# Reading the interface of a GspF minibinder

The target is general secretion pathway protein GspF from an unclassified member of the Ectothiorhodospiraceae, possibly a single domain of it: MKYKNHPKSVEQYVKLVDDTLIDVEEFMACLEFDMDEPGEQLHILEPIAAVLTKMRAEMTDGSYLFGKDDLPFMDVANKLSQSLPFTQHLAVINETHIKGLDIEDD

The starting binder is a 91-residue minibinder: SKLFRALVGLAIKSGASLGALLDILENADDYEDNEDAFVDAVREVIEDDLESYGYDIDDPSINIPTDEQIRAAYELAFGDESYEEFLRRLQ

Backbone model:
């Protein structure tokens, strides 16, 4: 991870997850509005939104746990980094999930 | 729309939230004849958004678009630039 470009508090992490989820949802809505055939991209995006929704809900109720493994969307995020506007956010979320917030770069 | 595609390209380049940039889309008429206002608004939105996540916007590793890249987005959105040329200028 590039430690300088990561959340340094729970509040920043939650904001990043929250805003990334909103981005995915707004991009899906804009694809339906602005493009003729959005179906394939929506199919890829819906699972990403589902993971972020689950994470965000767990952060709200206090059940969210940092993990050791890549989040389920990382294969897609890596393959589509030039095509999707939020893949950097997904990568930062993933690394924070694995490494936690107690990163020394401060 | 061409503006939407331009804003998506800037979000890919910078890592800024697309949602933050979509406020510009909602106010597109304010920028149609004012490229300088567009450039200033886009830069401010990107910098404020990245700072809100704890990012250090003065770090040279952060991909803040240059004025020229934001002008490329303007030319796609409001001018005659093609999407392919826009993507090339974002490189």
């Amino acid at each position: 991870m590039k430690y300088k470009n990561h959340p340094k508090s729970v509040e920043q992490y939650v904001k990043l997850v929250d805003d990334t989820l909103i981005d995915v949802e707004e991009f899906m809505a804009c694809l339906e509005f602005d493009m003729d055939e959005p179906g394939e991209q929506l199919h890829i995006l819906e699972p990403i939104a589902a993971v972020l929704t689950k994470m965000r809900a767990e952060m709200t109720d206090g059940s969210y746990l940092f993990g050791k493994d890549d989040l389920p969307f990382m294969d897609v995020a890596n393959k589509l980094s030039q095509s999707l506007p939020f893949t950097q956010h997904l990568a930062v979320i993933n690394e924070t999930h694995i490494k936690g917030l107690d990163i020394e770069d401060d | 729309s061409k503006l939407f595609r331009a804003l998506v390209g800037l979000a890919i380049k910078s890592g800024a939230s697309l949602g933050a940039l979509l406020d510009i889309l909602e106010n597109a008429d304010d920028y149609e004849d004012n490229e300088d206002a567009f450039v200033d608004a886009v830069r401010e939105v990107i910098e404020d958004d990245l700072e809100s996540y704890g990012y250090d916007i003065d770090d040279p590793s952060i991909n803040i678009p240059t004025d020229e890249q934001i002008r490329a987005a303007y030319e796609l959105a409001f001018g005659d630039e093609s999407y392919e040329e826009f993507l090339r200028r974002l490189q």

The site combines nonpolar and acidic surfaces. At the start, the binder's first helix lies against target F27, C30 and the loop around P85. Its second helix begins at target D23, while its third helix and the following loop reach target D19, H89 and the N-terminal segment. All structures and changes in binding here are computed, not measured.

## 1. L18Y+G19R

Binder L18 and G19 open helix 2. Both hydrogen-bond to target D23 through their backbones, and L18 also rests against target D23 and F27. This mutant shows a loss in predicted affinity. It has no reliable bound structure, so contacts cannot tell us which substitution is responsible.

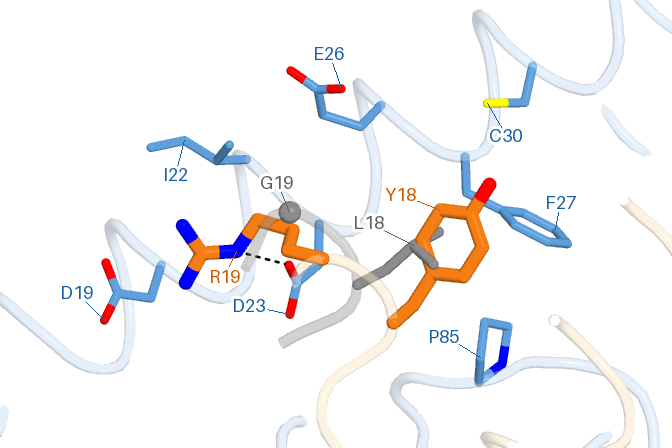
L18Y+G19R near target D23, E26 and F27, with old side chains gray, new ones orange and target residues blue. Each close-up shows one of several predicted models, with close polar atoms joined by dashes; only those that persist from model to model count as bonds in the text.

## 2. G19R

Here G19, with its backbone bond to target D23, changes alone. The predicted effect on binding is negative. The arginine cannot be placed with confidence, but the result suggests that adding positive charge near acidic residues is not enough in this design.

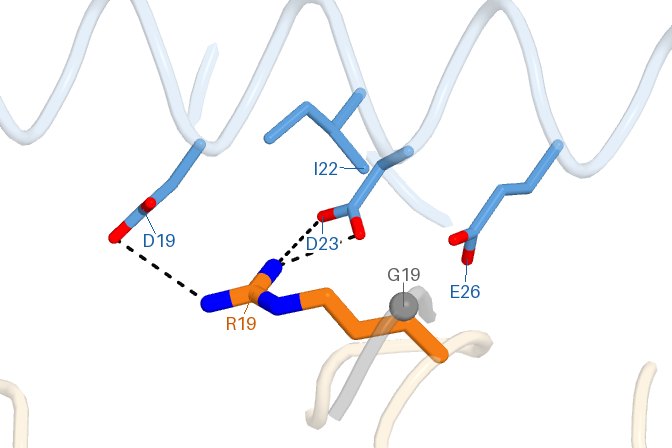
G19R beside target D19, I22, D23 and E26.

## 3. L22M+D56E

Binder L22, in helix 2, leans on target E26, while loop residue D56 only grazes target K4 and N5. Introducing the pair lowers predicted affinity. Both substitutions are chemically mild, and without a dependable pose the loss goes unexplained.

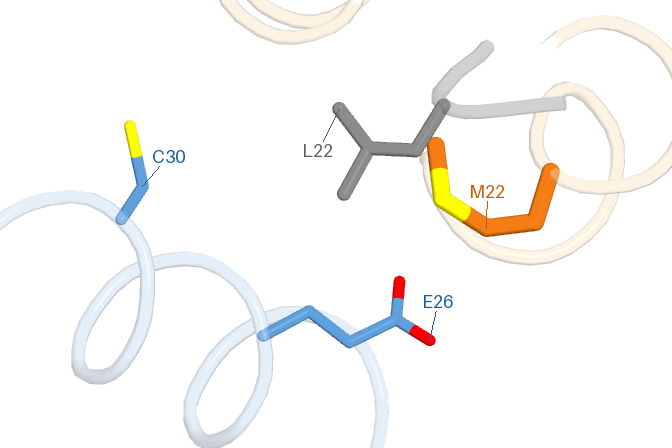
L22M beside target E26 and C30.

## 4. A11V+G54L

A11 in helix 1 brushes target P85, and the backbone of loop residue G54 bonds to target K8. Introduced into the running best, these substitutions produce a predicted loss in binding. The new contacts are uncertain. Either larger side chain might crowd the interface, or the loop may need glycine's flexibility.

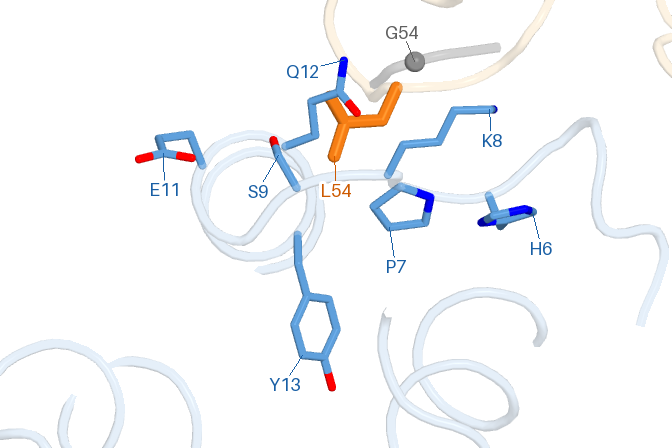
G54L overlaid on the earlier pose, near target H6, K8 and Q12.

## 5. Y55V

Y55, in the loop after helix 3, lies against target N5 and H6. With Y55V, modelled binding weakens. No clear pose emerges, though in this arrangement valine may be too short to replace the ring's packing.

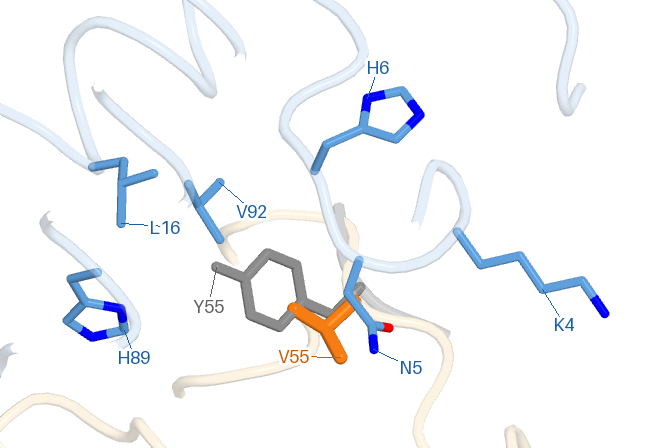
Y55V overlaid on the earlier pose, near target N5 and H6.

## 6. A11V+L18N

Binder A11 scarcely meets target P85, whereas L18 sits against target D23 and F27. The mutant loses predicted affinity. Its placement is uncertain. A polar asparagine plausibly suits the F27 ring poorly, but A11V could also contribute.

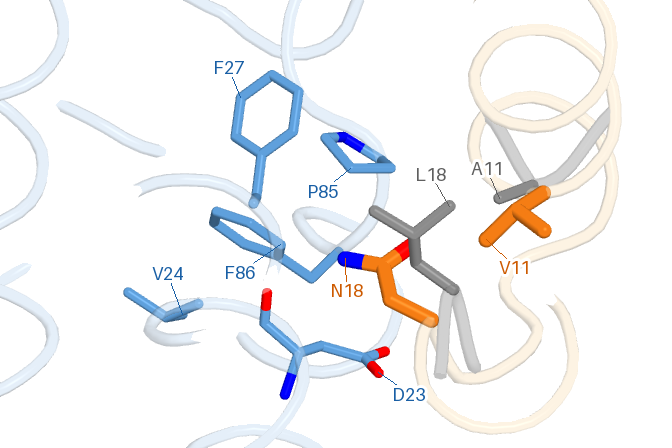
A11V+L18N overlaid on the earlier pose, near target D23, F27 and P85.

## 7. G54Y+S61N

Both positions lie in a binder loop, where G54 makes its backbone bond to target K8 and S61 skims target N5. The computed effect on binding is negative. There are no trustworthy contacts to inspect. Bulk at position 54 has again accompanied a loss, although never as a lone substitution.

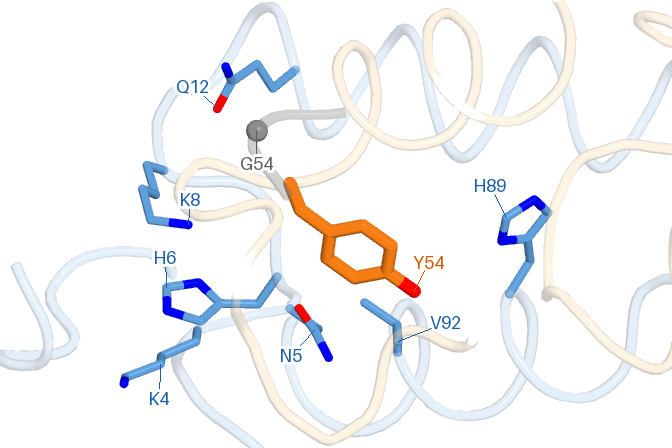
G54Y overlaid on the earlier pose, near target N5, H6 and K8.

## 8. G15A+Y53E

The backbone of loop residue G15 bonds to target H89. Y53 in helix 3 contacts target K15, L16 and H89 and hydrogen-bonds to target D19. Introducing the pair lowers expected affinity. The pose is unresolved, but glutamate could repel D19, and alanine could strain the turn after helix 1.

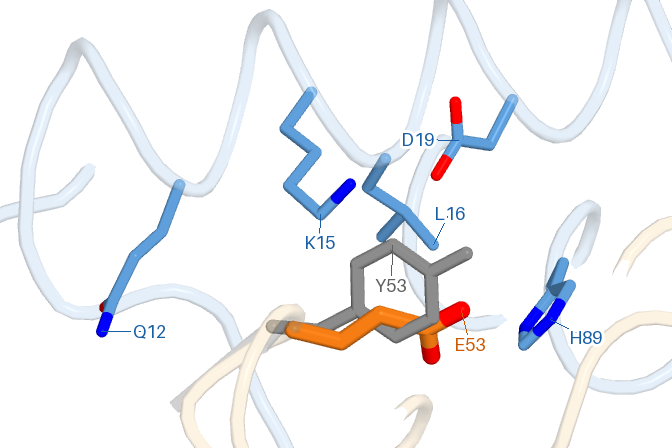
Y53E overlaid on the earlier pose, near target L16, D19 and H89.

## 9. V8A

V8 in helix 1 nestles against target F27 and P85. Introduced into the running best, V8A produces a predicted loss in binding. No firm structure results, but alanine probably covers too little of this nonpolar patch.

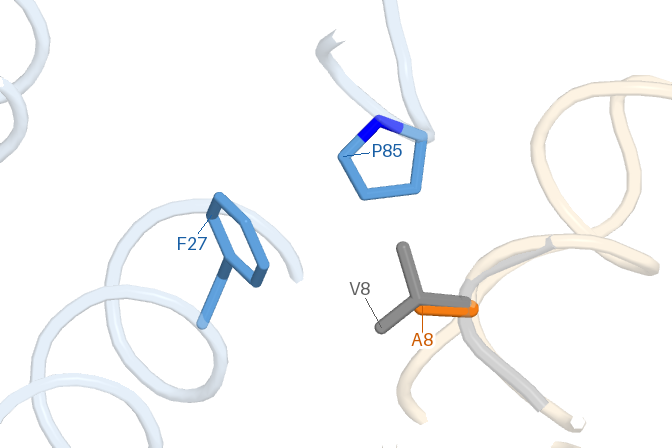
V8A overlaid on the earlier pose, near target F27 and P85.

## 10. L18E+Y53L

Binder L18 touches target D23 and F27, while Y53 spans target K15, L16, D19 and H89. With both replaced, predicted binding weakens. The geometry is uncertain. A carboxylate beside D23 is a likely liability, as is losing the tyrosine's hydrogen bond, and their effects cannot be separated.

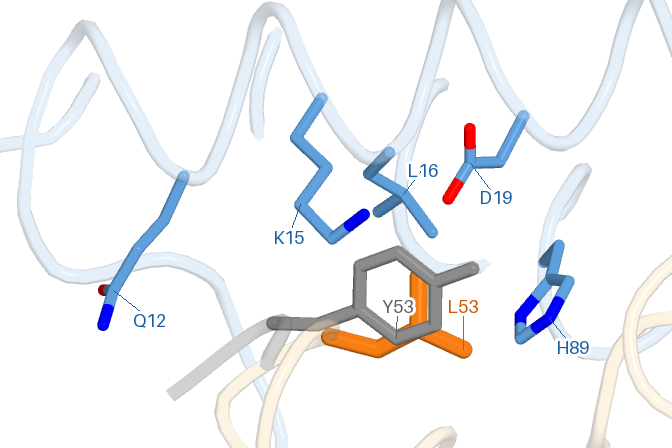
Y53L overlaid on the earlier pose, near target K15, L16, D19 and H89.

## 11. L18P

Binder L18 offers its backbone to target D23 and its side chain to target F27. The proline mutant shows a drop in predicted affinity. Its pose is unreliable, but proline lacks an amide hydrogen and would presumably forfeit the D23 bond.

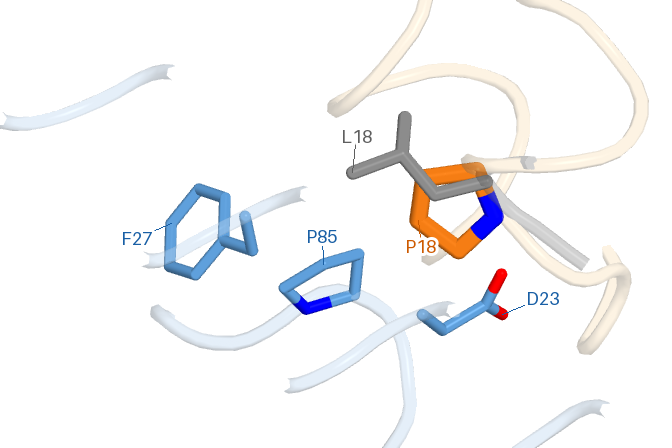
L18P overlaid on the earlier pose, near target D23, F27 and P85.

## 12. S17L

S17, just before helix 2, hydrogen-bonds to target D23. The predicted effect of S17L is roughly neutral. Leucine settles against target D19, D23 and H89, while binder L18 loses contact with target F27 and binder Y55 with target H6. Gains and losses seem to cancel, and the starting design remains the running best.

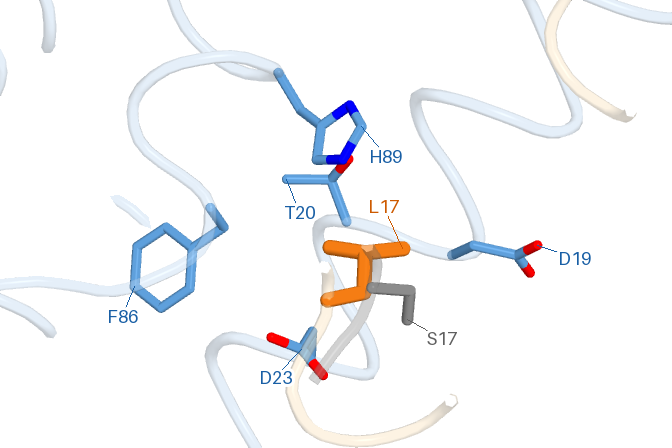
S17L beside target D19, D23 and H89.

## 13. R5Y+Y53I

R5 in helix 1 has no consistent target partner. Binder Y53 bonds to target D19 and lies along K15, L16 and H89. Introducing the pair raises predicted affinity, and this mutant becomes the running best.

The binder shifts on the target. Y5 hydrogen-bonds to the backbone of target D34, and I53 fits against target Q88, H89 and V92. Binder G15 trades its H89 bond for backbone pairing with target T87 and Q88, and binder A16 pairs with target F86. Binder D49 also escapes the like charge of target D19, while S52 leaves target K15. The new backbone bonds and reduced repulsion may explain the gain, but neither substitution can claim it alone.

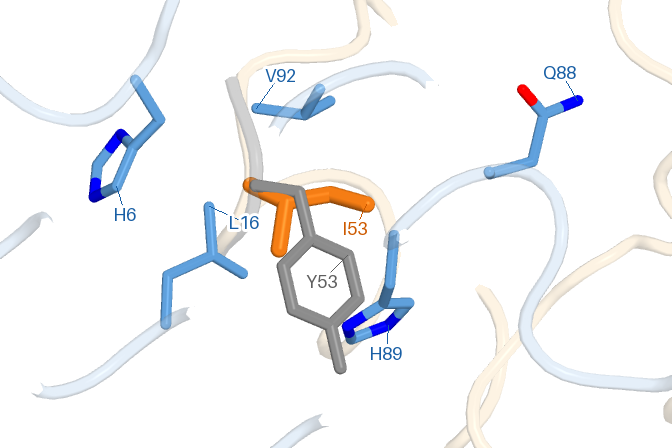
Y53I near target Q88, H89 and V92, with the old binder overlaid on the new pose.

## 14. G15Q+I53T

Binder G15 now pairs with the backbone of target T87 and Q88, and I53 contacts target Q88, H89 and V92. Introduced into the running best, these substitutions produce a large predicted loss in binding. No convincing pose remains. Glutamine may distort the closely paired loop, while threonine offers less nonpolar surface, so both could disturb the grip around Q88.

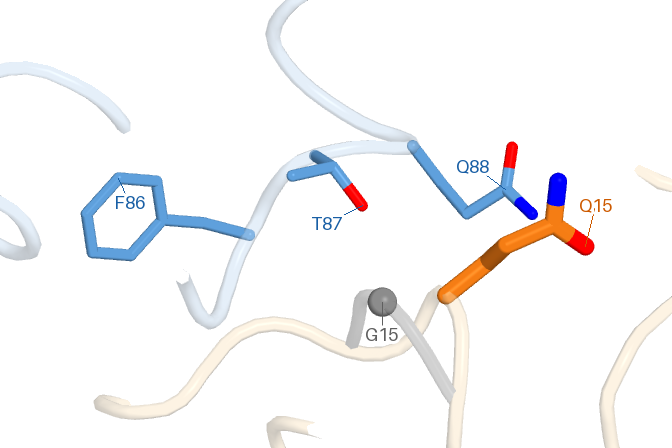
G15Q overlaid on the earlier pose, near target F86, T87 and Q88.

## 15. L18Y

In the running best, L18 rests on target F27 and P85. With L18Y, predicted binding holds about steady. Tyrosine keeps both contacts, reaches target C30 and makes a backbone bond to target D23. Binder G54 also pairs with target N5. The patch apparently has room for a ring, but the extra contacts bring no clear benefit, and leucine stays.

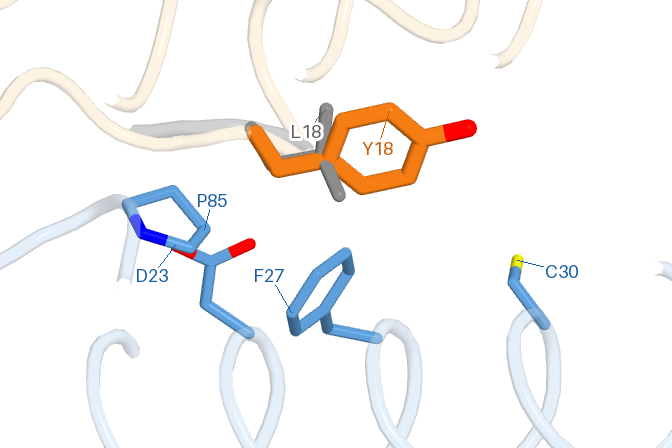
L18Y beside target D23, F27, C30 and P85.

## 16. S52M

S52 in helix 3 has a backbone hydrogen bond to target H6. The mutant is about level in predicted affinity and is not kept. Methionine finds no lasting contact, which suggests that this position contributes little.

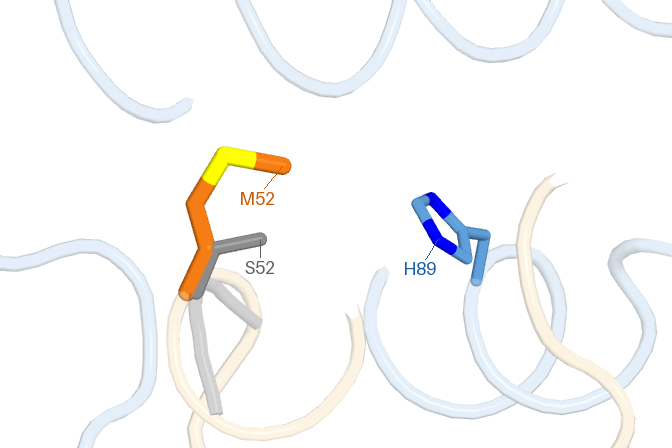
S52M near target H89.

## 17. F4W+S17T

F4 in helix 1 lies against target C30 and D34, and binder S17 bonds to target D23. The predicted effect of the pair is negative. The new contacts cannot be established. Tryptophan may be too bulky, or threonine's methyl group may disturb the start of helix 2.

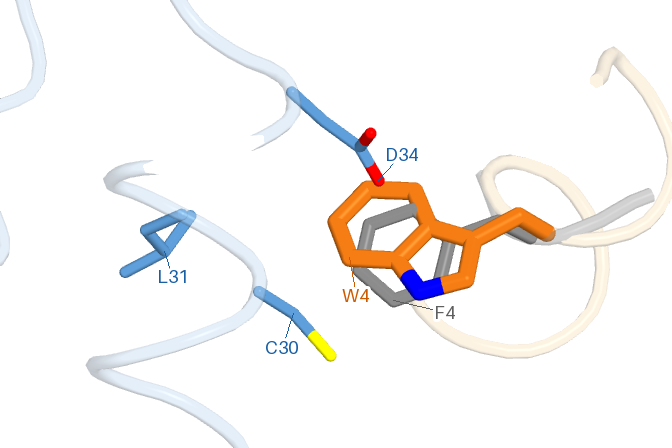
F4W beside target C30, L31 and D34.

## 18. G19R+Y55V

Binder G19 bonds through its backbone to target D23. Binder Y55 now touches target Y3, Q88 and V92 and hydrogen-bonds to Q88. Introducing the pair raises predicted affinity greatly, and both substitutions are carried forward.

R19 keeps the backbone bond and lays its long side chain against target I22 and E26. V55 retains only the target Y3 contact, but its neighbours gain backbone pairing: G54 with target K4 and N5, and D56 with target K2. The smaller, β-branched valine may let this loop run alongside the target's N-terminus like a strand.

Each substitution alone lowered predicted affinity in the starting design. They may depend on the shifted pose that came with R5Y+Y53I, on each other, or on both.

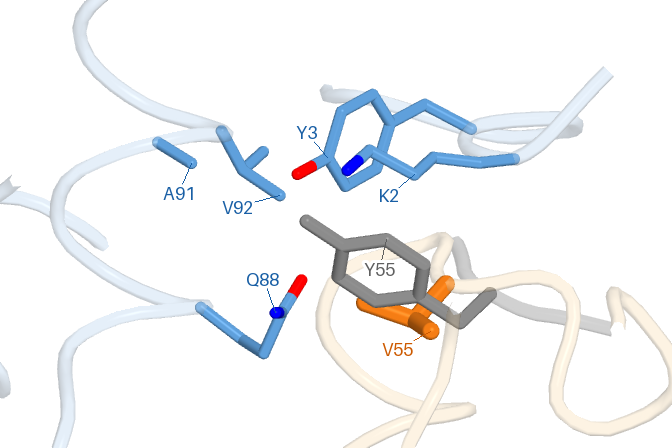
Y55V near target K2, Y3, Q88 and V92.

## 19. F4I

Binder F4 at this point contacts target C30. Introduced into the running best, F4I produces a predicted gain in binding and is kept. Isoleucine meets target M35 instead, and binder V8 gains contact with M35 too. A more compact side chain probably lets that flexible methionine settle against helix 1.

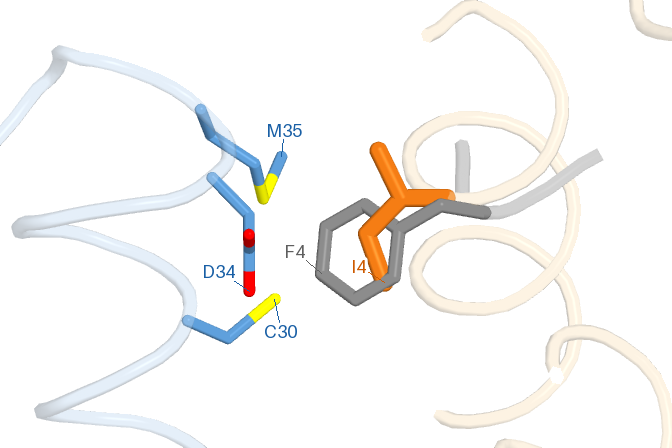
F4I beside target C30, D34 and M35.

## What this target wants from a binder

The best design carries F4I+R5Y+G19R+Y53I+Y55V. It has a confidently modelled interface and is predicted to bind far better than the start.

Its sequence is: SKLIYALVGLAIKSGASLRALLDILENADDYEDNEDAFVDAVREVIEDDLESIGVDIDDPSINIPTDEQIRAAYELAFGDESYEEFLRRLQ

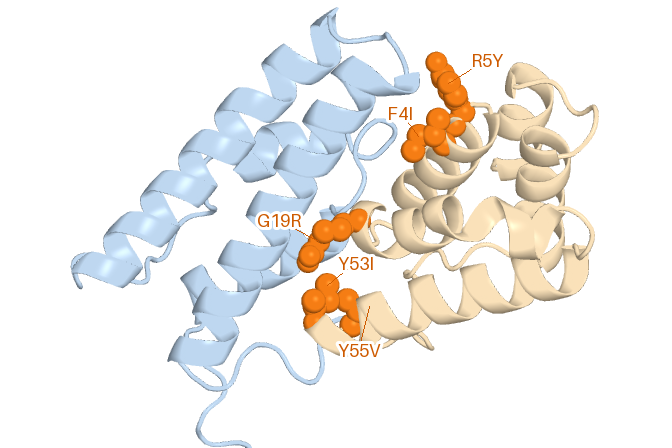
The final complex, with the target pale blue, the binder pale orange and side chains that differ from the start as orange spheres.

The predictions favor medium-sized nonpolar side chains along helix 1. Binder I4, V8, A11 and I12 together cover target F27, M35 and the loop from Q82 to P85, while Y5 touches target M35 and bonds to its backbone. Binder position 18 completes the patch with leucine or, about equally, tyrosine.

Around target D23, they favor hydrogen bonds from binder S17 and the backbone at positions 18 and 19, although leucine was tolerated at 17 in the starting design. In the final pose, arginine suits position 19, where it also forms a salt bridge with target D19.

Backbone pairing appears to carry much of the rest. Binder G15 and A16 pair with target F86 to Q88, and binder G54 and D56 with target K4 and K2. The favored combination keeps both glycines, with isoleucine at 53 against target L16, Q88, H89 and V92, and valine at 55 against target Y3.

The predictions argue against alanine at binder position 8 and proline at 18. More tentatively, since the evidence comes from paired substitutions, they disfavor polar or acidic residues at 18 and 53, tryptophan at 4, and replacing G15 or G54. These preferences depend on context, so a substitution that fares poorly in one pose can deserve another try once the binder has moved.